Interviewer: The target is a transposase, with this sequence: MVKSTRHAKYELYYHIVFVPKSDGIGDSADLAEQGSAQYRRSHLTGKTKERLETIFAEICEDKGLELAESEVMPDHVHLFIGSPPKNAPSLIVNWVKGISARKYNQRYDDRVKWTRSYYVGTAGSASKDAVEQYIAEQEGGNE

The starting minibinder is: QKVSVRIFDDNGNEIKDLPKKFYPYLLMLQFFYAHADEEGRRQLVDIMKDVIRTTVAEQNGISDDDVEVTATESRTPDGDIVLTFTVKILNQ

In silico complex, binder last:
Amino acid sequence: MVKSTRHAKYELYYHIVFVPKSDGIGDSADLAEQGSAQYRRSHLTGKTKERLETIFAEICEDKGLELAESEVMPDHVHLFIGSPPKNAPSLIVNWVKGISARKYNQRYDDRVKWTRSYYVGTAGSASKDAVEQYIAEQEGGNE
Amino acid sequence: QKVSVRIFDDNGNEIKDLPKKFYPYLLMLQFFYAHADEEGRRQLVDIMKDVIRTTVAEQNGISDDDVEVTATESRTPDGDIVLTFTVKILNQ
């Protein structure tokens, strides 16, 4: 049985990476009030991770994009997004970063805030195989 | 053709055992940096700076704003790219 590959929905795919600000995530102030040794958490784990993954899917659906891969790691986000050519890469990044922070902070009591930095690259800038291999290696590979 | 990363701490010592959470970014640089245009390279470096800054800030229990990270690019005689990051904790 051959493992299936993901079918491309669009001709353009982007690998987008961005990082949370440490002072915009979690309830560190509450933990510090309970104990002096607790410092801020800058981790996208547990409920925060799940909420963000849901929000990214919502954004992509609303904007006519394909969320081909989503990996919310404790300290960074990787998205692999298919898009029609009409959308500038920076516009896609503004959508996923800007809308996700707004939606998260409107819905939940803890805060999400992103740094200004981001990376966006196309499959045309690197081979599609290299992008897929990069994503697979982050997941620990299949055997 | 290869891209390698070196990180030096506040005392000028090289951090040789990089945290596993850096590995996705090391791979990202290895796969994409050499083929990116100038803006893409700057973006990749800026991401790595933020990853280093947030990690150092967390490890030291300080704000990200109190950590400064700078980067330089160099090449080995074989043409491999070396990205060198220097971390400074600002006085507060």

Designer: All the structures and binding effects we discuss are computed predictions, not measurements.

Interviewer: What happens with the binder swaps Phe31Trp and Gln43Val?

Designer: A large predicted loss. In the baseline, Phe31 on helix 1 rests against target Ala130, Gln133 and Tyr134. Gln43 on helix 2 lies against target Tyr118 and Tyr119 and hydrogen-bonds to the Val120 backbone. Valine's side chain cannot make that bond, but the mutant has no reliable placement, so the cause is uncertain.

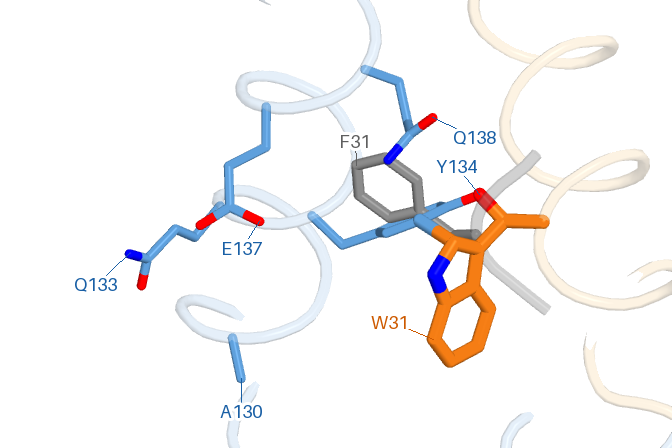
Phe31Trp near target Ala130, Gln133 and Tyr134, with the old side chain gray, the new one orange and target residues blue. These views use one predicted model apiece and draw its polar contacts as dashes; only those that persist from model to model count as bonds in the text.

Interviewer: How about Met28Arg with Phe31Lys?

Designer: That mutant is predicted to bind more weakly. The binder shifts, Arg28 keeps target Val17 but trades Tyr134 for Ala126, and the binder's Lys31 finds no lasting partner. Charged side chains probably suit this largely nonpolar patch poorly.

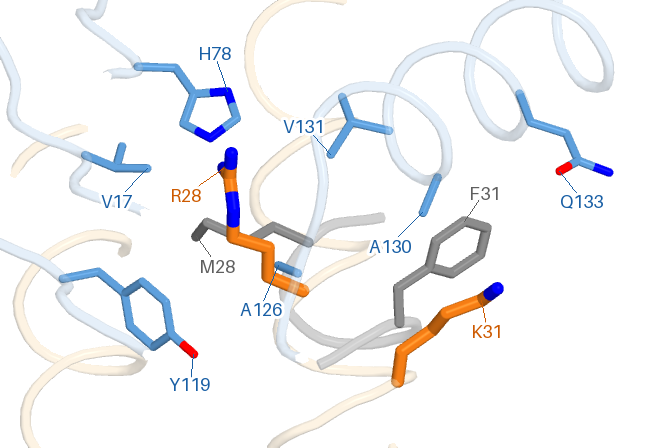
Met28Arg and Phe31Lys with target Val17, Ala126 and Ala130.

Interviewer: And Phe32Tyr with Ile47Phe?

Designer: A predicted loss. Binder position 32 keeps target Tyr119 and Val131 but loses Tyr134, while position 47 gives up target Ser117 and Tyr119 and reaches Val19. The extra bulk may fit less well.

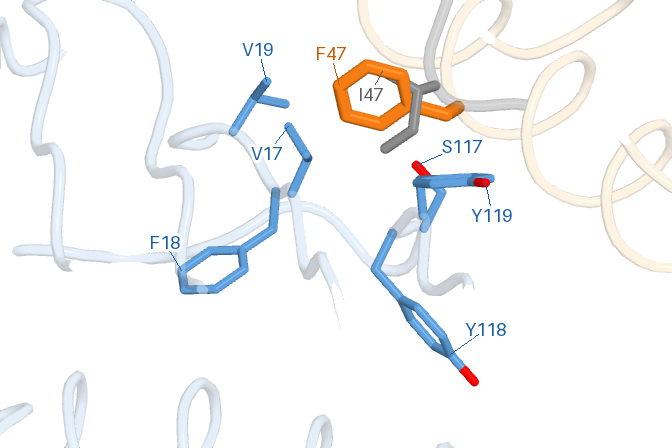
Ile47Phe with target Val17, Val19 and Tyr118.

Interviewer: What do Pro24Val and Gln43Trp do?

Designer: They bring a large predicted loss. The binder's Pro24 touches target Gln138, and its backbone hydrogen-bonds to target Tyr134. The mutant cannot be placed with confidence. Tryptophan may be too big for glutamine's site, though either swap could be responsible.

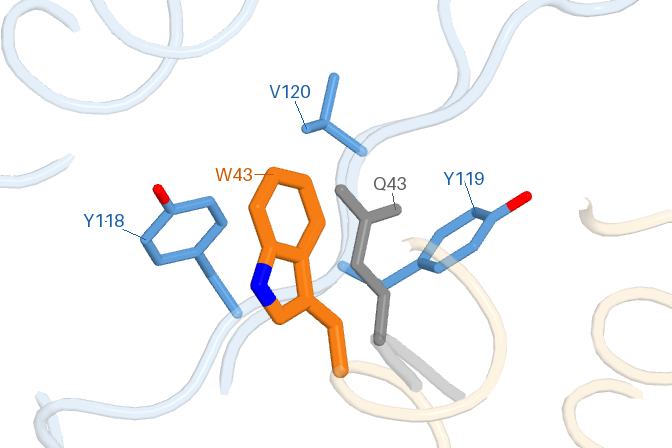
Gln43Trp with target Tyr118, Tyr119 and Val120.

Interviewer: How about Lys21Tyr with Ile47Val?

Designer: A predicted gain, and this mutant becomes the baseline. Lys21 only grazes target Asp75, whereas the tyrosine ring lies against target His43, Pro74 and Asp75. The smaller Val47 releases target Val17 but keeps Ser117, Tyr118 and Tyr119. The binder shifts, bringing its Tyr25, Met28 and Val51 onto target Val17, His78 and Val19, respectively. That broader packing may explain the gain, but neither swap can take sole credit.

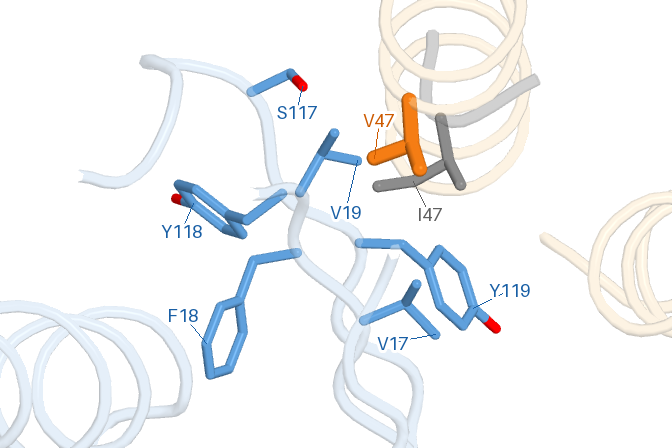
Ile47Val with target Val17, Ser117, Tyr118 and Tyr119.

Interviewer: What comes of Val47Asn with Thr54Met?

Designer: The mutant is predicted to bind far more weakly. It sits differently, with Asn47 hydrogen-bonding to the backbone of target Val120 and leaving Ser117 and Tyr118. Binder position 54, previously in marginal contact, makes a backbone hydrogen bond with target Arg116. The new bonds apparently do not make up for the disturbed fit.

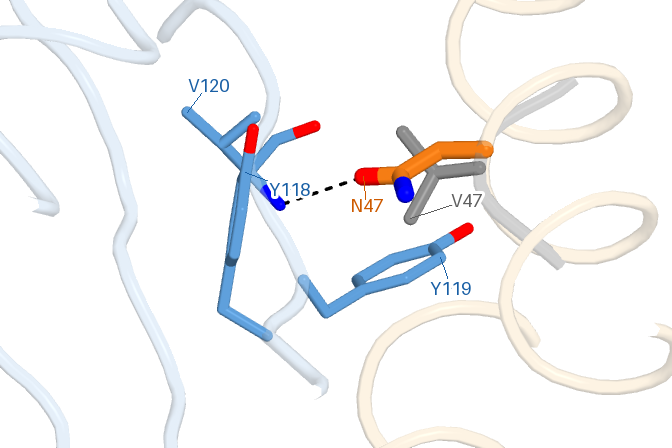
Val47Asn with target Tyr118, Tyr119 and Val120, the old binder overlaid on the new pose.

Interviewer: And Tyr21Leu with Gln43Leu?

Designer: A large predicted loss, with no dependable structure for the complex. The swaps remove both the ring beside target Pro74 and the amide that bonds to target Val120, and either could matter.

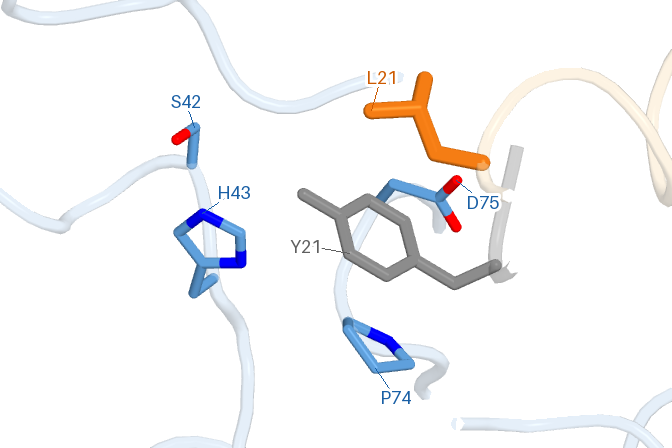
Tyr21Leu with target His43, Pro74 and Asp75.

Interviewer: What about Pro24Leu with Asp64His?

Designer: Binding is predicted to be much weaker. In the baseline, Pro24 touches target Met73 and Gln138, and Asp64, in a binder loop, hydrogen-bonds to target Ser22. The mutant's placement is too uncertain to show what replaces those contacts.

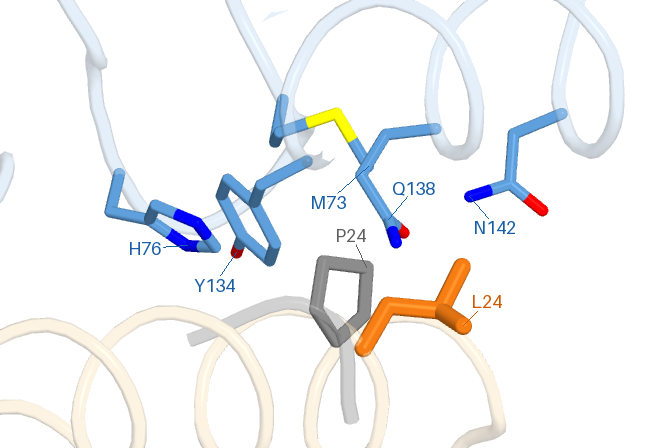
Pro24Leu, overlaid on the baseline pose, with target Met73, Tyr134 and Gln138.

Interviewer: How do Leu44Trp and Val47Phe fare?

Designer: They give a large predicted loss. Both new rings touch target Tyr119, but the binder moves: its Tyr21 leaves target Pro74 and Asp75, and its Tyr25 leaves target Val17. Bulk on helix 2 seems to dislodge helix 1, despite some new contacts there.

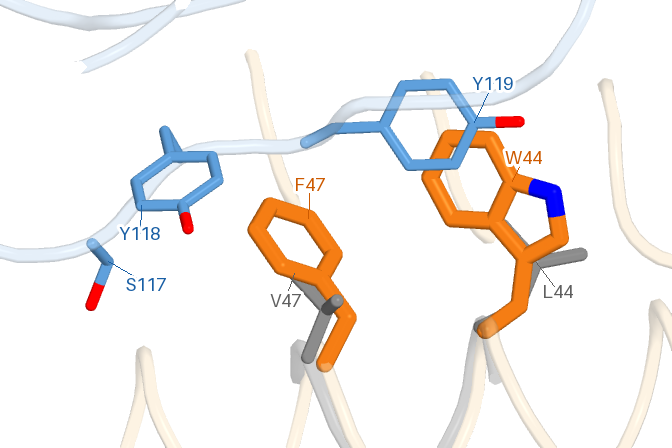
Val47Phe and Leu44Trp with target Ser117, Tyr118 and Tyr119, the old binder overlaid on the new pose.

Interviewer: And Phe32Tyr with Gln43Ser?

Designer: This mutant is predicted to bind more weakly. Tyr32 keeps phenylalanine's contacts with target His15 and Val131 and adds a hydrogen bond to that histidine. Ser43, however, hardly reaches target Tyr118 and Tyr119, and the Val120 bond is gone. Serine is polar but probably too short.

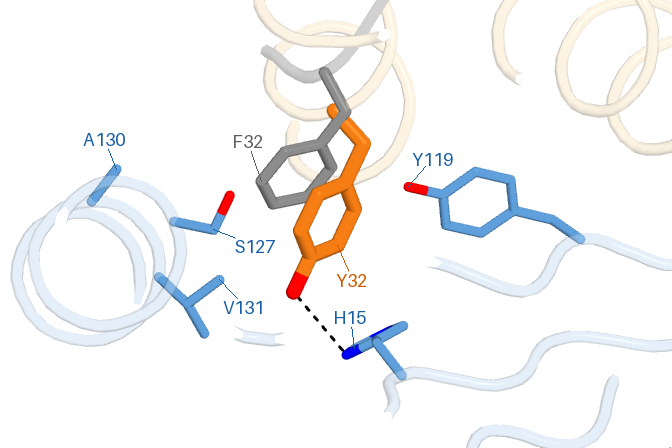
Phe32Tyr with target His15, Tyr119 and Val131.

Interviewer: What happens with Leu27Phe and Gln43Lys?

Designer: A large predicted loss, and no trustworthy arrangement emerges. Phenylalanine might crowd target Tyr134, where the binder's Leu27 rests, or lysine's charge might substitute poorly for glutamine's neutral amide.

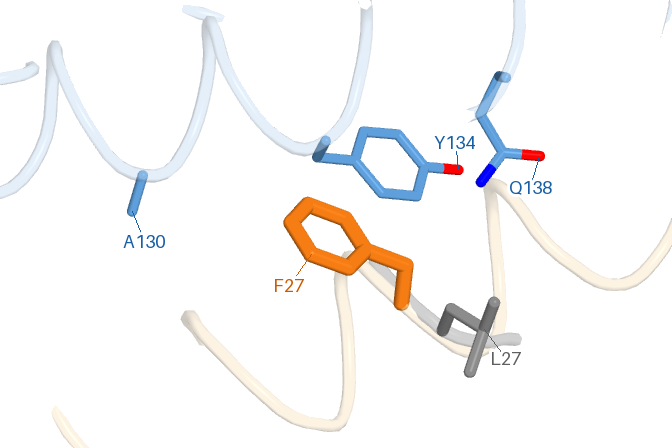
Leu27Phe, overlaid on the baseline pose, with target Ala130, Tyr134 and Gln138.

Interviewer: How about Gly61Tyr with Asp64Val?

Designer: The mutant is predicted to bind far more weakly. Gly61 only brushes target Ile25, but its flexibility may help shape the binder's loop, and valine lacks aspartate's side-chain oxygens for bonding to target Ser22. Without a reliable complex, both explanations are tentative.

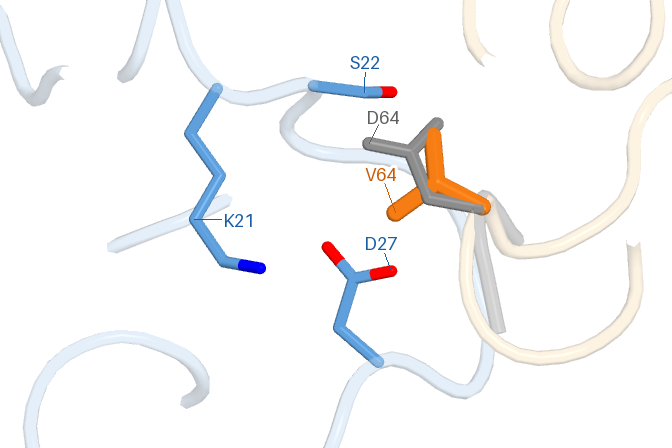
Asp64Val, overlaid on the baseline pose, with target Lys21, Ser22 and Asp27.

Interviewer: And Pro24Arg with His35Gln?

Designer: A predicted gain, so both swaps join the baseline. Arg24 exchanges proline's contacts for a salt bridge with target Glu132 and packing against Ile135. The binder's Leu27 and Met28 gain target Ile135 and Val131, respectively, and its Gln30 hydrogen-bonds to target Tyr134, although its Asp50 leaves target Val19. Position 35 has no stable contact before or after, so arginine is the likelier contributor, but no mutant isolates it.

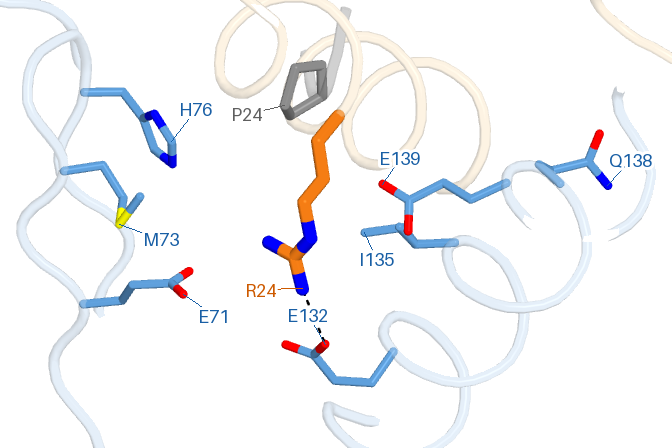
Pro24Arg with target Met73, Glu132, Ile135 and Gln138.

Interviewer: What do Asp64Trp and Asp66Ile do?

Designer: Predicted binding is essentially unchanged, and the baseline stays. Trp64 loses the hydrogen bonds to target Ser22, but it lies against target Lys21, Ser22 and Thr115 and removes a negative charge near target Asp23. Those effects may cancel. Binder position 66 makes no lasting contact either way.

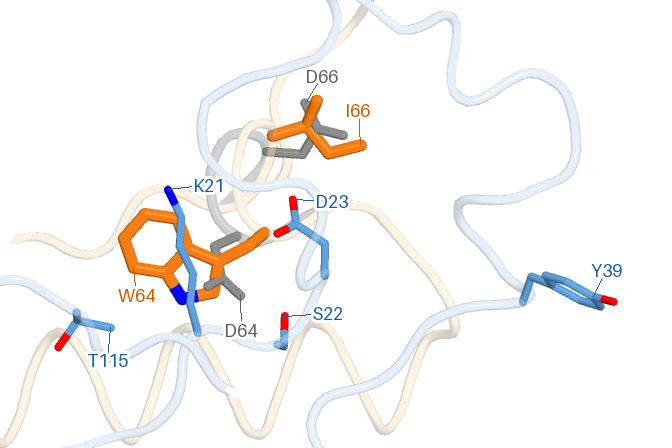
Asp64Trp and Asp66Ile with target Lys21, Ser22, Asp23 and Thr115.

Interviewer: What about Phe32Ser with Gln43Met?

Designer: A large predicted loss. Phe32 nestles among target His15, Tyr119 and Val131, whereas serine scarcely reaches the histidine. Met43 still packs but loses the hydrogen bond to target Val120, and the binder's Arg24 salt bridge also disappears. Both helices seem to lose their grip.

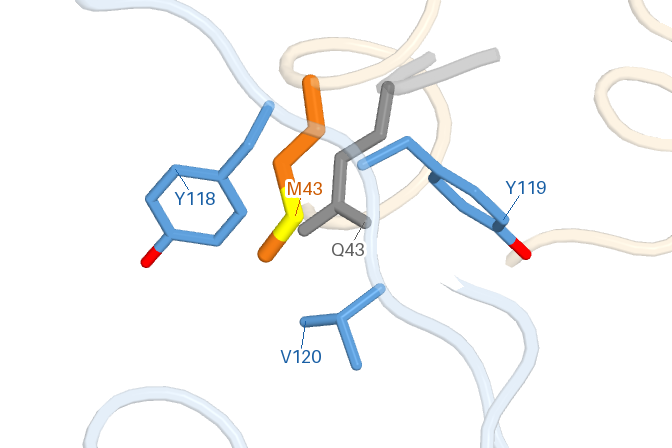
Gln43Met with target Tyr118, Tyr119 and Val120.

Interviewer: And Phe31Lys with Ile62Val?

Designer: That mutant is predicted to bind more weakly. Lys31 keeps target Ala130 and hydrogen-bonds to Gln133, but gives up Val131 and Tyr134. The binder's Arg24 loses its salt bridge, and its Leu27 leaves target Ile135 and Gln138. Position 62 is marginal in both designs, so the missing ring is the likelier cause.

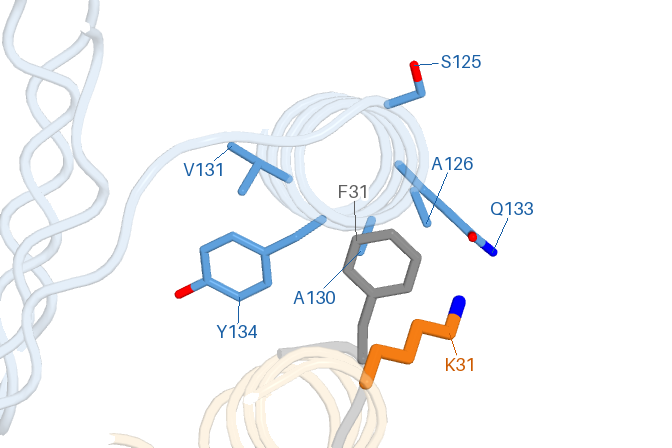
Phe31Lys with target Ala130, Val131, Gln133 and Tyr134.

Interviewer: Which design comes out best overall?

Designer: The one carrying Lys21Tyr, Pro24Arg, His35Gln and Ile47Val, which shows a large predicted gain over the start and a confidently modelled interface. Its sequence is: QKVSVRIFDDNGNEIKDLPKYFYRYLLMLQFFYAQADEEGRRQLVDVMKDVIRTTVAEQNGISDDDVEVTATESRTPDGDIVLTFTVKILNQ

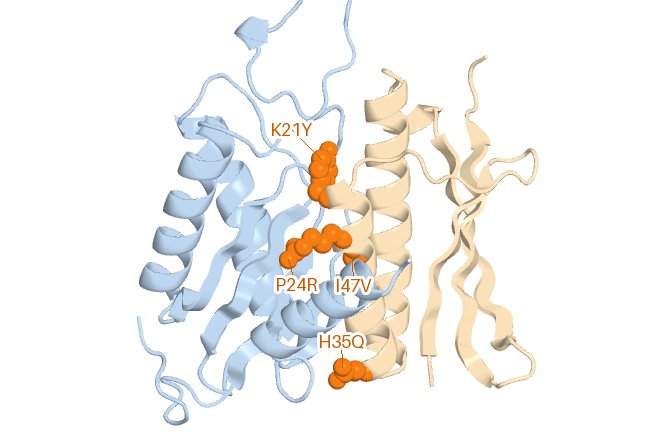
The whole final complex, with the target pale blue, the binder pale orange and the side chains that differ from the start as orange spheres.

Interviewer: So what does this target want from a binder?

Designer: The predictions favor close packing by two helices, supported by well-placed polar groups. Because the swaps come in pairs, preferences at single positions are inferences.

On helix 1, they favor tyrosine at 21 against target Pro74 and Asp75, and arginine at 24 within reach of target Glu132. The binder's nonpolar Leu27, Met28, Phe31 and Phe32 together cover the target helix bearing Val131, Tyr134 and Ile135 and the neighboring strands.

On helix 2, they favor glutamine at 43, which both packs against target Tyr118 and Tyr119 and bonds to the Val120 backbone. Every mutant replacing it shows a predicted loss. Modest nonpolar side chains suit the nearby positions, leucine at 44 and valine at 47, while the binder's Asp50 hydrogen-bonds to target Thr115 and Ser117. Loop position 64 appears to accept either aspartate or tryptophan.

The predictions argue against positive charge at 28 or 31, serine or tyrosine at 32, large rings at 44 or 47, and giving up established packing for a new hydrogen bond.